The target is the Transposase IS66 central domain-containing protein from Hyphomicrobiales; the sequence shown may be one domain of it.

Target: MHGPFEARFVDALKARKKGGGPPEQALRFFEQLYRVERQARNEKPDKGETRDHCIRRFRQQHSVPILNALKAWLDDIAPKVLPDSKLGDAVSYTLNQWDI
Starting binder: NDSDLTKRLDEILEQMEVAAIQFVIYVDDDDDDKKKKKKKDDDDDDDVEDILFFKILKLLRIFYLLFKAEANDDQ

Modelled complex:
């Protein structure tokens, strides 16, 4: 699944009846990471740069900040979710395991 | 090695695509599916959205761990 899926996925997210919740935000982080990863693999190396170094450089420039924003988002919503909910369980488990 | 990381990321991206499609199709389906939802409250049928959310978060964390391992390779 590639190319046409990405466009349909984004369109489906925009057409959702219930937007803006945490699951949708998590999917938006995925969409950003997916797009950057495809771009990293298509990025043309600079003169003298290996393909491996080029991909790593692109990931550091674009994917790592997205992952940092994801962590900050999880930290932000953690005190706002109900502890007895499945949503709260998912966030707490993810944060407890984040650096393991 | 970068080849292994890229392969691992492909596996995660594929699992995320499946989960994302399931989330969009199942959660964003028409109202004609409401009859299925109101029947057979065993357990865990109360919110497929929450199950998919948890799976998505687990995969995003693995994504982070792979990039963390790549960064440590420079240190």
């Amino acid at each position: 699944m590639h190319g046409p899926f990405e466009a349909r996925f984004v369109d489906a997210l925009k057409a959702r009846k219930k937007g803006g919740g945490p699951p949708e935000q998590a999917l938006r982080f995925f969409e950003q990471l997916y797009r950057v990863e495809r771009q990293a693999r298509n990025e043309k190396p600079d003169k003298g740069e290996t393909r491996d170094h080029c991909i790593r450089r692109f990931r550091q420039q674009h994917s790592v900040p997205i992952l940092n924003a994801l962590k900050a988002w999880l930290d932000d919503i953690a005190p706002k979710v109900l502890p007895d909910s499945k949503l709260g369980d998912a966030v707490s488990y993810t944060l407890n395991q984040w650096d393991i | 090695n970068d080849s292994d990381l890229t392969k691992r990321l492909d596996e995660i991206l594929e699992q995320m695509e499946v989960a994302a499609i399931q989330f969009v199709i199942y959660v964003d389906d028409d109202d004609d599916d409401k009859k299925k939802k109101k029947k057979k409250d065993d357990d865990d049928d109360d919110d497929v959205e929450d199950i998919l959310f948890f799976k998505i978060l687990k995969l995003l964390r693995i994504f982070y761990l792979l990039f963390k391992a790549e960064a440590n390779d420079d240190q």

All structures and binding outcomes described here were computed by models, not measured in experiments, and should be read as predictions.

### Variant 1: positions 42, 50 and 67

The first variant was p.Asp42Glu/p.Asp50Ala/p.Phe67Leu, all in the binder's helix 3. Asp42 had no steady contact with the target. Asp50 lay against target Lys86, and Phe67 against target Arg59, Ser63 and Leu67.

Predicted outcome: a plain gain of affinity. The variant became the working design.

Ala50 still touched Lys86. Leu67 kept Arg59 and Ser63, exchanged target Leu67 for Val64, and its backbone hydrogen-bonded to Gln60. Binder Thr6 lost its contacts with target Arg41. A smaller hydrophobic side chain probably still suited the site at position 67, but the three substitutions were not separated.

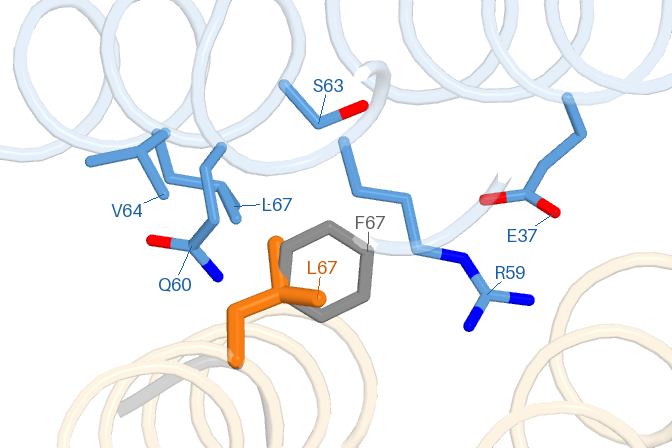
Close-up of p.Phe67Leu near target Arg59, Gln60, Ser63 and Val64, with the old side chain gray, the new one orange and the target's residues blue. Throughout, dashed lines are the polar contacts of just the one model drawn; a bond that most other predictions lack is treated as absent in the text.

### Variant 2: positions 2, 13, 23 and 35

Next came p.Asp2Leu/p.Leu13Met/p.Phe23Tyr/p.Lys35Ala. In the working design, Asp2 and Lys35 had no steady target contact. Leu13, in helix 1, touched target Glu37, and Phe23, in the same helix, touched target Pro23 and Leu27.

This variant was a keeper, modelled to bind the target better. It replaced the working design.

Leu2 now rested on target Asp52, and Met13 reached Phe30 and Tyr34 as well as Glu37. Tyr23 kept its two contacts and added Glu24. Tyrosine probably suited this spot because it pairs an aromatic ring with a polar hydroxyl, where the target offers both hydrophobic and charged neighbors.

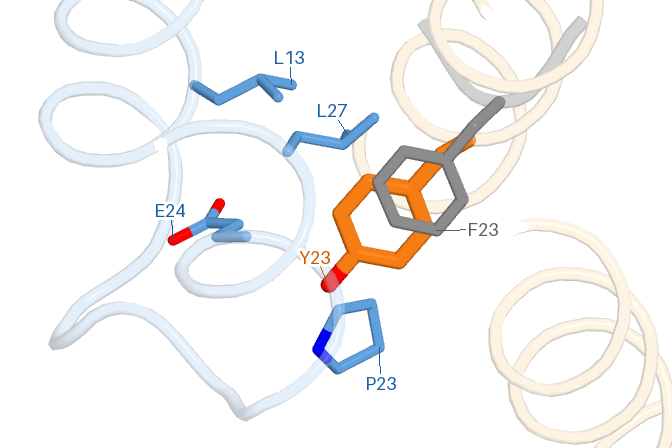
Close-up of p.Phe23Tyr with target Pro23, Glu24 and Leu27.

### Variant 3: positions 16, 30, 49 and 54

The substitutions were p.Met16Leu/p.Asp30Val/p.Glu49Ile/p.Phe54Leu. Met16 touched target Phe30, while Asp30, in a loop, touched nothing steadily. In helix 3, Glu49 met target Pro23 and Leu87, and Phe54 met Ala90 and Tyr93.

Variant vs. the working design (predicted binding): a tie. The working design stayed as it was.

Leu16 and Leu54 preserved the contacts of the residues they replaced, whereas Ile49 only grazed Pro23 and Leu87. The near-equal result probably reflects hydrophobic side chains standing in for one another at positions 16 and 54.

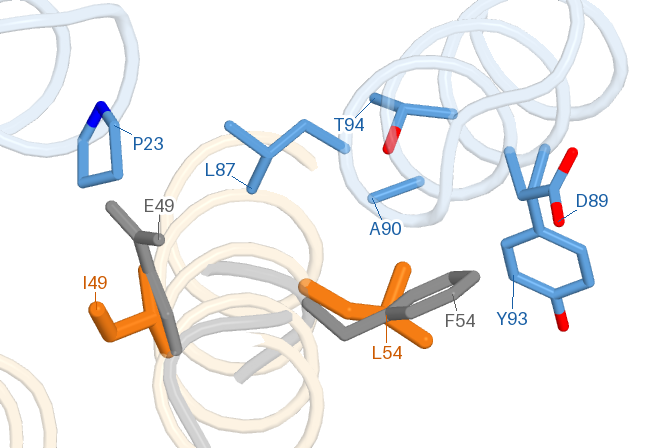
Close-up of p.Phe54Leu and p.Glu49Ile with target Pro23, Leu87, Ala90 and Tyr93.

### Variant 4: positions 16, 47 and 63

Here the working design received p.Met16Glu/p.Asp47Trp/p.Phe63Ile. Met16 touched target Phe30, Asp47 formed a salt bridge with target Lys86, and Phe63 lay against target Leu33 and Leu67.

In terms of binding the target, the substitutions presumably made the binder far inferior to the working design, which was retained.

The binder shifted on the target. Glu16 lost Phe30, Trp47 touched Lys86 without the salt bridge, and Ile63 kept only Leu33. Binder Tyr23 lost all its target contacts. A charged side chain facing Phe30 was probably unfavorable, though the shift cannot be pinned on one substitution.

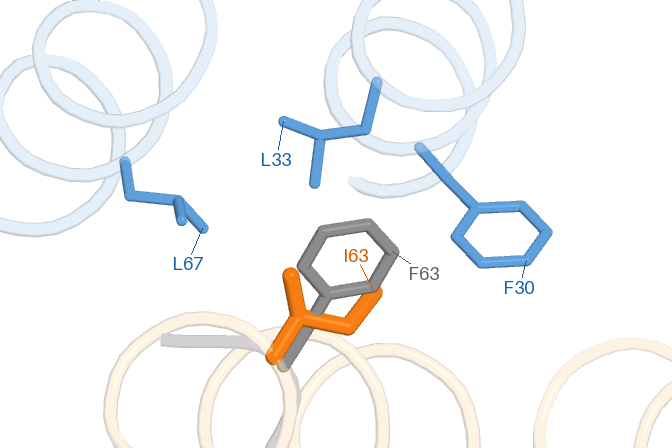
Close-up of p.Phe63Ile with target Phe30, Leu33 and Leu67.

### Variant 5: positions 30, 49, 64 and 70

The set was p.Asp30Asn/p.Glu49Tyr/p.Tyr64Thr/p.Glu70Lys. Asp30 had no steady contact, and Glu49 touched target Pro23 and Leu87. Tyr64 lay against target Leu67 and Trp98 and hydrogen-bonded to Asp99. Glu70 lay against target Arg56 and formed a salt bridge with Arg59.

Predicted outcome: a plain loss of affinity. The working design was unchanged.

Tyr49 kept both contacts, and Thr64 kept Leu67 and Trp98 but not the hydrogen bond. Lys70 had no steady contact, probably because its positive charge was repelled by the two arginines.

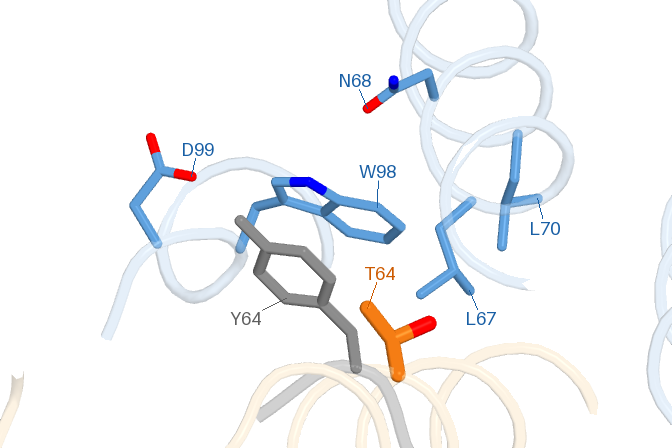
Close-up of p.Tyr64Thr with target Leu67, Trp98 and Asp99.

### Variant 6: positions 53, 65, 67 and 74

This variant carried p.Phe53Tyr/p.Leu65Val/p.Leu67Arg/p.Asp74Thr. Phe53 sat among target Pro22, Pro23, Ala26, Trp73, Leu87, Ala90 and Val91. Leu65 touched Ile100, Leu67 touched Arg59, Ser63 and Val64, and Asp74 grazed Arg56.

The variant was a drop, modelled to bind the target far worse. It was not carried forward.

The model could not place this binder reliably, so its new contacts cannot be read. One likely problem was Arg67, which brought a positive charge toward target Arg59, but the other substitutions may have contributed.

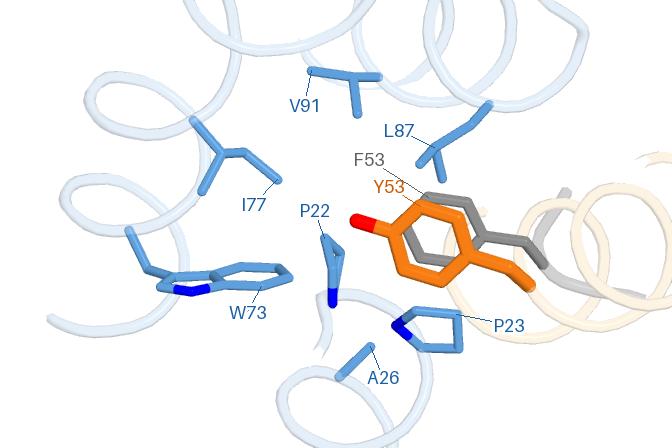
Close-up of p.Phe53Tyr with target Pro22, Pro23, Ala26, Trp73, Leu87 and Val91.

### Variant 7: positions 30, 49, 54 and 57

The next substitutions were p.Asp30Gly/p.Glu49Asp/p.Phe54Ile/p.Leu57Phe. Asp30 again had no steady contact. Glu49 touched target Pro23 and Leu87, Phe54 touched Ala90 and Tyr93, and Leu57 touched Leu74, Ala90 and Thr94.

Variant vs. the working design (predicted binding): a plain advantage to the working design, which stayed in place.

Asp49 made only slight contact, and Ile54 lost Tyr93. Phe57 gained Leu70 and Trp98 but lost Ala90. Nearby, binder Phe53 lost Trp73 and binder Leu60 lost Phe30; the larger ring at position 57 may have crowded them.

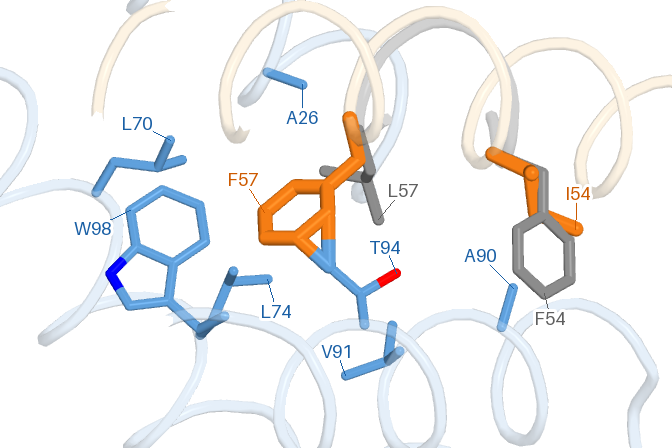
Close-up of p.Leu57Phe and p.Phe54Ile with target Leu70, Leu74, Ala90, Thr94 and Trp98.

### Variant 8: positions 2, 49, 53 and 54

The working design was given p.Leu2Val/p.Glu49Lys/p.Phe53Trp/p.Phe54Met. Leu2 touched target Asp52, and Glu49 touched Pro23 and Leu87. Phe53 filled its site between Pro22 and Val91, and Phe54 met Ala90 and Tyr93.

In terms of binding the target, the set presumably made the binder plainly inferior to the working design, which was kept.

Val2 moved to Arg56, Lys49 only brushed Leu87, and Met54 lost Tyr93. Trp53 kept every contact of Phe53, and its side chain hydrogen-bonded to the backbone of Leu87. The contacts alone do not explain the loss.

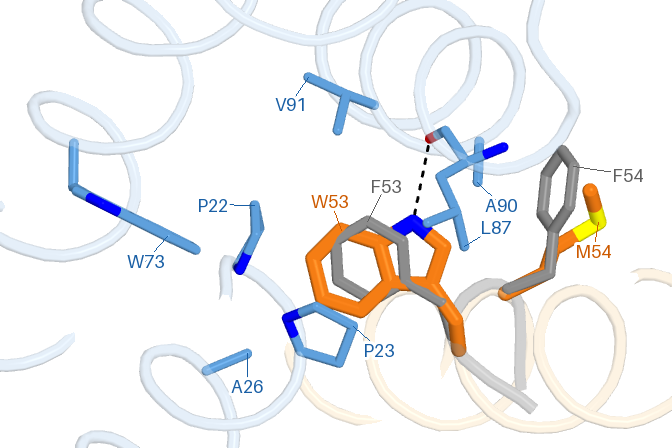
Close-up of p.Phe53Trp and p.Phe54Met with target Pro22, Pro23, Trp73, Leu87, Ala90 and Val91.

### Variant 9: positions 56, 63 and 70

Three helix 3 positions changed in p.Ile56Gln/p.Phe63Thr/p.Glu70Phe. Ile56 touched target Ala26 and Leu27, Phe63 touched Leu33 and Leu67, and Glu70 engaged Arg56 and Arg59.

Predicted outcome: a large loss of affinity. The working design stood.

No reliable placement emerged, so there are no new contacts to interpret. Gln56 and Thr63 put polar groups where the target is hydrophobic, which probably hurt; Phe70 also gave up the charge facing the arginines.

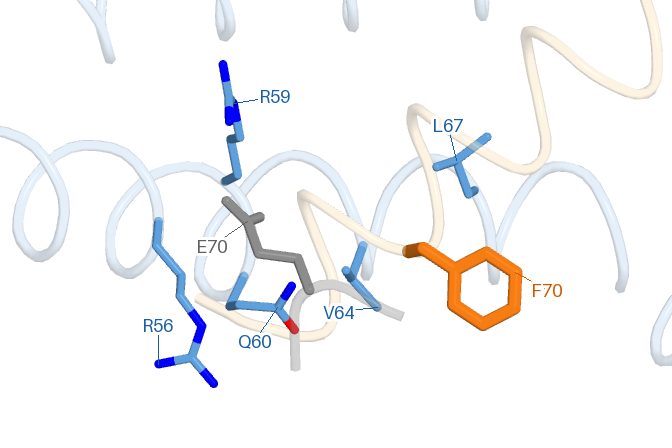
Close-up of p.Glu70Phe, with the variant laid onto the earlier design's pose, and target Arg56, Arg59 and Gln60.

### Variant 10: positions 16, 47, 58 and 60

This variant combined p.Met16Leu/p.Asp47Ala/p.Lys58Met/p.Leu60Met. Met16 touched target Phe30, and Asp47 had its salt bridge with Lys86. Lys58 had no steady contact, while Leu60 touched Ala26, Phe30 and Leu70.

The variant was a keeper, modelled to bind the target plainly better. It became the working design.

Leu16 held Phe30, and Ala47 still touched Lys86 without the salt bridge. Met58 gained Tyr93 and Thr94, and Met60 added Phe29 and Leu33. Replacing a charged lysine with hydrophobic methionine probably suited the surface near Tyr93, although the gain belongs to the whole set.

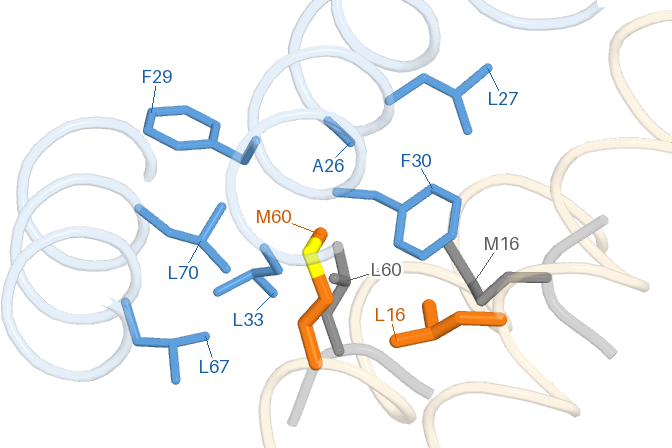
Close-up of p.Leu60Met and p.Met16Leu with target Ala26, Phe29, Phe30, Leu33 and Leu70.

### Variant 11: positions 17, 27, 53 and 67

The substitutions were p.Glu17Trp/p.Val27Ser/p.Phe53Asp/p.Leu67His. In helix 1, Glu17 touched target Phe5 and Tyr34, and Val27 touched Arg16. Phe53 occupied its hydrophobic site, and Leu67 touched Arg59 and Val64.

Variant vs. the working design (predicted binding): a large advantage to the working design, which was retained.

The model found no dependable placement. Asp53 would have brought a negative charge into a largely hydrophobic site, a probable contributor among four changes.

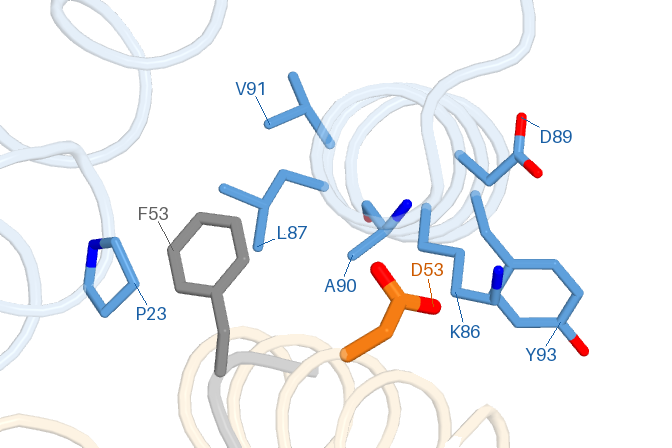
Close-up of p.Phe53Asp, with the variant laid onto the earlier design's pose, and target Pro23, Leu87, Ala90 and Val91.

### Variant 12: positions 53, 57 and 65

Next was p.Phe53Tyr/p.Leu57Ala/p.Leu65Met. Phe53 sat in the same site as before, Leu57 touched target Leu74 and Thr94, and Leu65 touched Asp99 and Ile100.

In terms of binding the target, this variant presumably made the binder far inferior to the working design, which did not change.

Tyr53 kept Pro22, Pro23 and Ala26 but exchanged its other contacts for Val81 and Leu82. Ala57 kept only Thr94, and Met65 had no steady contact. Alanine was probably too small to maintain the contact with Leu74.

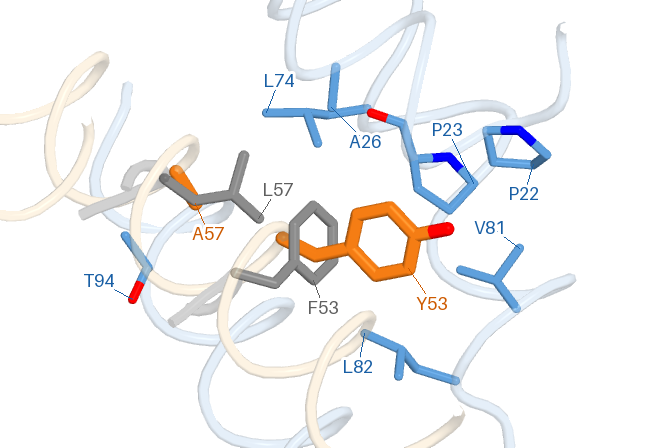
Close-up of p.Phe53Tyr and p.Leu57Ala with target Pro22, Pro23, Leu74, Val81, Leu82 and Thr94.

### Variant 13: positions 13, 47, 49 and 60

The variant was p.Met13His/p.Ala47Asp/p.Glu49Phe/p.Met60Trp. Met13 touched target Phe30, Leu33, Tyr34 and Glu37. Ala47 touched Lys86, Glu49 touched Pro23, and Met60 lay among Ala26, Phe29, Phe30, Leu33 and Leu70.

Predicted outcome: a large loss of affinity. The substitutions were set aside.

The binder shifted. His13 lost Phe30 and Leu33, Asp47 found no steady partner, and Phe49 touched Pro22 and Pro23. Trp60 kept only Leu70 from the old set, moving to Leu67, Lys71 and Leu74. Its bulk probably did not fit the methionine's site.

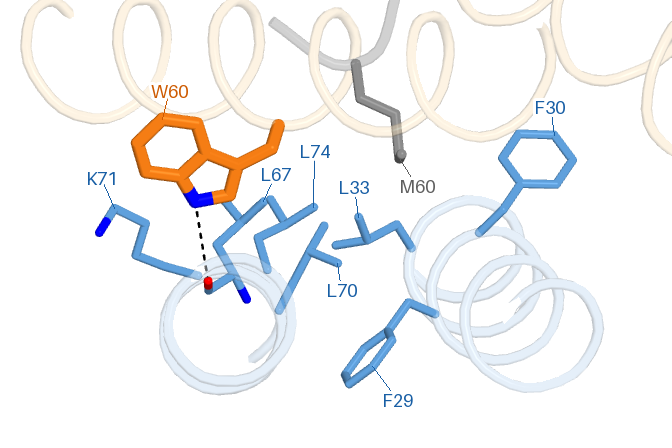
Close-up of p.Met60Trp with target Phe29, Phe30, Leu33, Leu67, Leu70, Lys71 and Leu74.

### Variant 14: positions 9, 17 and 64

Here the substitutions were p.Leu9Met/p.Glu17Trp/p.Tyr64Ile. Leu9 touched target Arg59, Glu17 touched Phe5 and Tyr34, and Tyr64 touched Leu67 and Trp98.

The variant was a drop, modelled to bind the target far worse. The working design remained.

Met9 and Ile64 kept the old contacts. Trp17 lost Tyr34 but gained His2, Glu6, Phe9 and Phe30. Elsewhere, binder Met60 lost Ala26 and Leu33. More contact at position 17 did not bring better predicted binding, and the contacts do not fully explain why.

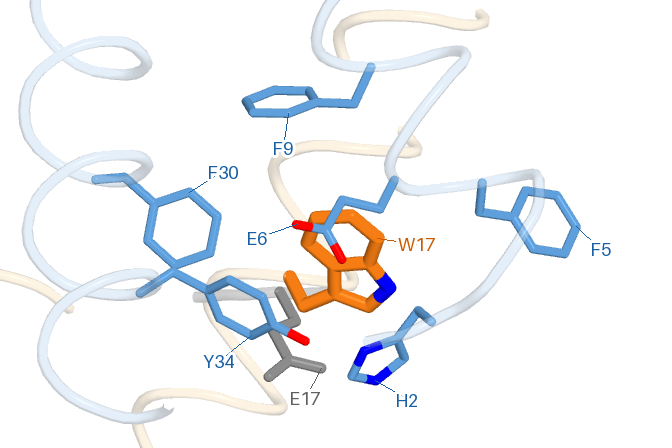
Close-up of p.Glu17Trp with target His2, Phe5, Glu6, Phe9, Phe30 and Tyr34.

### Variant 15: positions 13, 20, 47 and 57

This set was p.Met13Ala/p.Ala20Val/p.Ala47Ser/p.Leu57Met. Met13 touched target Phe30, Leu33, Tyr34 and Glu37, and Ala20 touched Phe9 and Phe30. Ala47 touched Lys86, and Leu57 touched Leu74 and Thr94.

Variant vs. the working design (predicted binding): a plain advantage to the working design, which was kept.

Ala13 merely grazed Glu37, probably because it was too short to reach the rest. Val20 added Leu27, Ser47 hydrogen-bonded to Lys86, and Met57 exchanged Leu74 for Ala26 and Leu70.

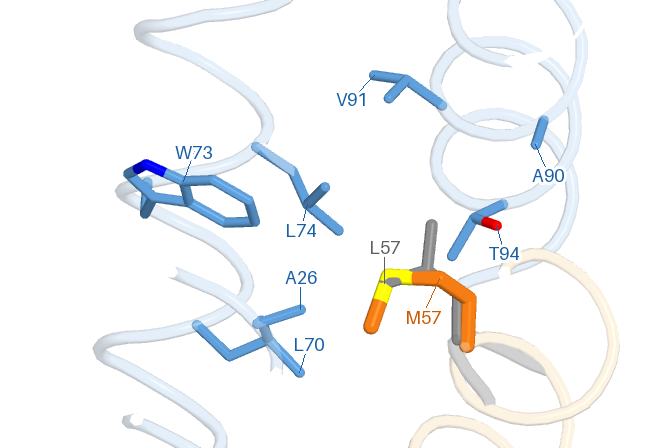
Close-up of p.Leu57Met with target Ala26, Leu70, Leu74 and Thr94.

### Variant 16: positions 9, 17, 53 and 54

The substitutions were p.Leu9Ile/p.Glu17Asn/p.Phe53Arg/p.Phe54Met. Leu9 touched target Arg59, Glu17 touched Phe5 and Tyr34, Phe53 filled its hydrophobic site, and Phe54 touched Ala90 and Tyr93.

In terms of binding the target, the set presumably made the binder far inferior to the working design.

Ile9 and Met54 kept the old contacts, and Asn17 exchanged Phe5 for Phe30. Arg53 retained only Pro23 and Leu87; its positive charge was probably a poor match for that site.

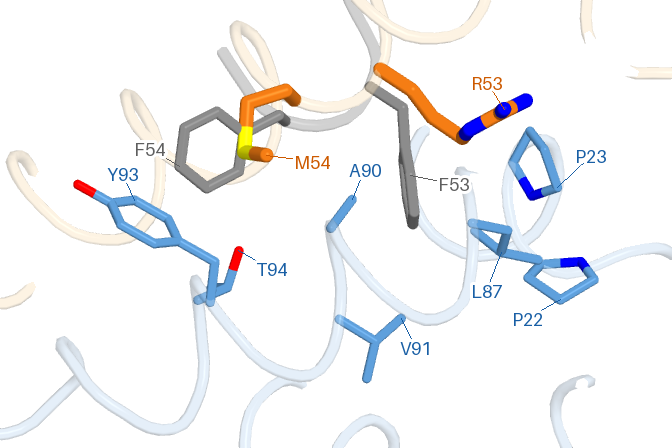
Close-up of p.Phe53Arg and p.Phe54Met with target Pro22, Pro23, Leu87, Ala90, Val91 and Tyr93.

### The final design

The overall best was the working design established by variant 10, predicted to bind far better than the starting binder.

Final binder: NLSDLTKRLDEIMEQLEVAAIQYVIYVDDDDDDKAKKKKKDEDDDDAVEAILFFKILMLMRIFYLLLKAEANDDQ

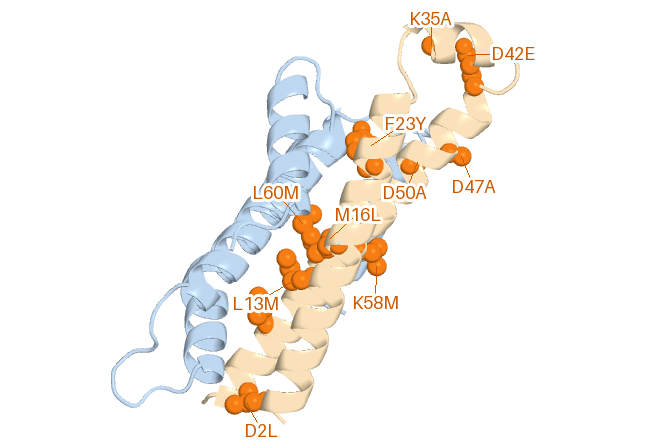
The whole final complex, with the target pale blue, the binder pale orange and the side chains that differ from the start shown as orange spheres.

### What this target wants from a binder

The predictions favor a hydrophobic helix 3 with phenylalanine at position 53, set among target Pro22, Pro23, Ala26, Trp73, Leu87, Ala90 and Val91. Tyrosine, tryptophan, aspartate and arginine there all appeared in losing variants, though always with other changes.

Around it, the predictions favor leucine at 57 and methionine at 58 and 60. Position 54 suits phenylalanine, with leucine apparently tolerated. Hydrophobic residues also look safest at 56 and 63. In helix 1, methionine at 13 and leucine or methionine at 16 suit the surface around target Phe30, while tyrosine at 23 suits Pro23, Glu24 and Leu27.

Charge matters at the edges. Glutamate at 70 faces target Arg56, and lysine there lost that contact. Leucine at 67 is favored near Arg59, where arginine and histidine both came with failed placements. Beside Lys86, alanine at 47 and 50 was compatible with gains, so an acidic partner does not seem essential.

The predictions advise against charged or polar side chains in the hydrophobic center, against alanine where a longer side chain makes the contacts, and against assuming that bulk helps: tryptophan at 17, 47, 53 or 60 never accompanied a gain. Because substitutions were tested in groups, these remain leanings rather than isolated effects.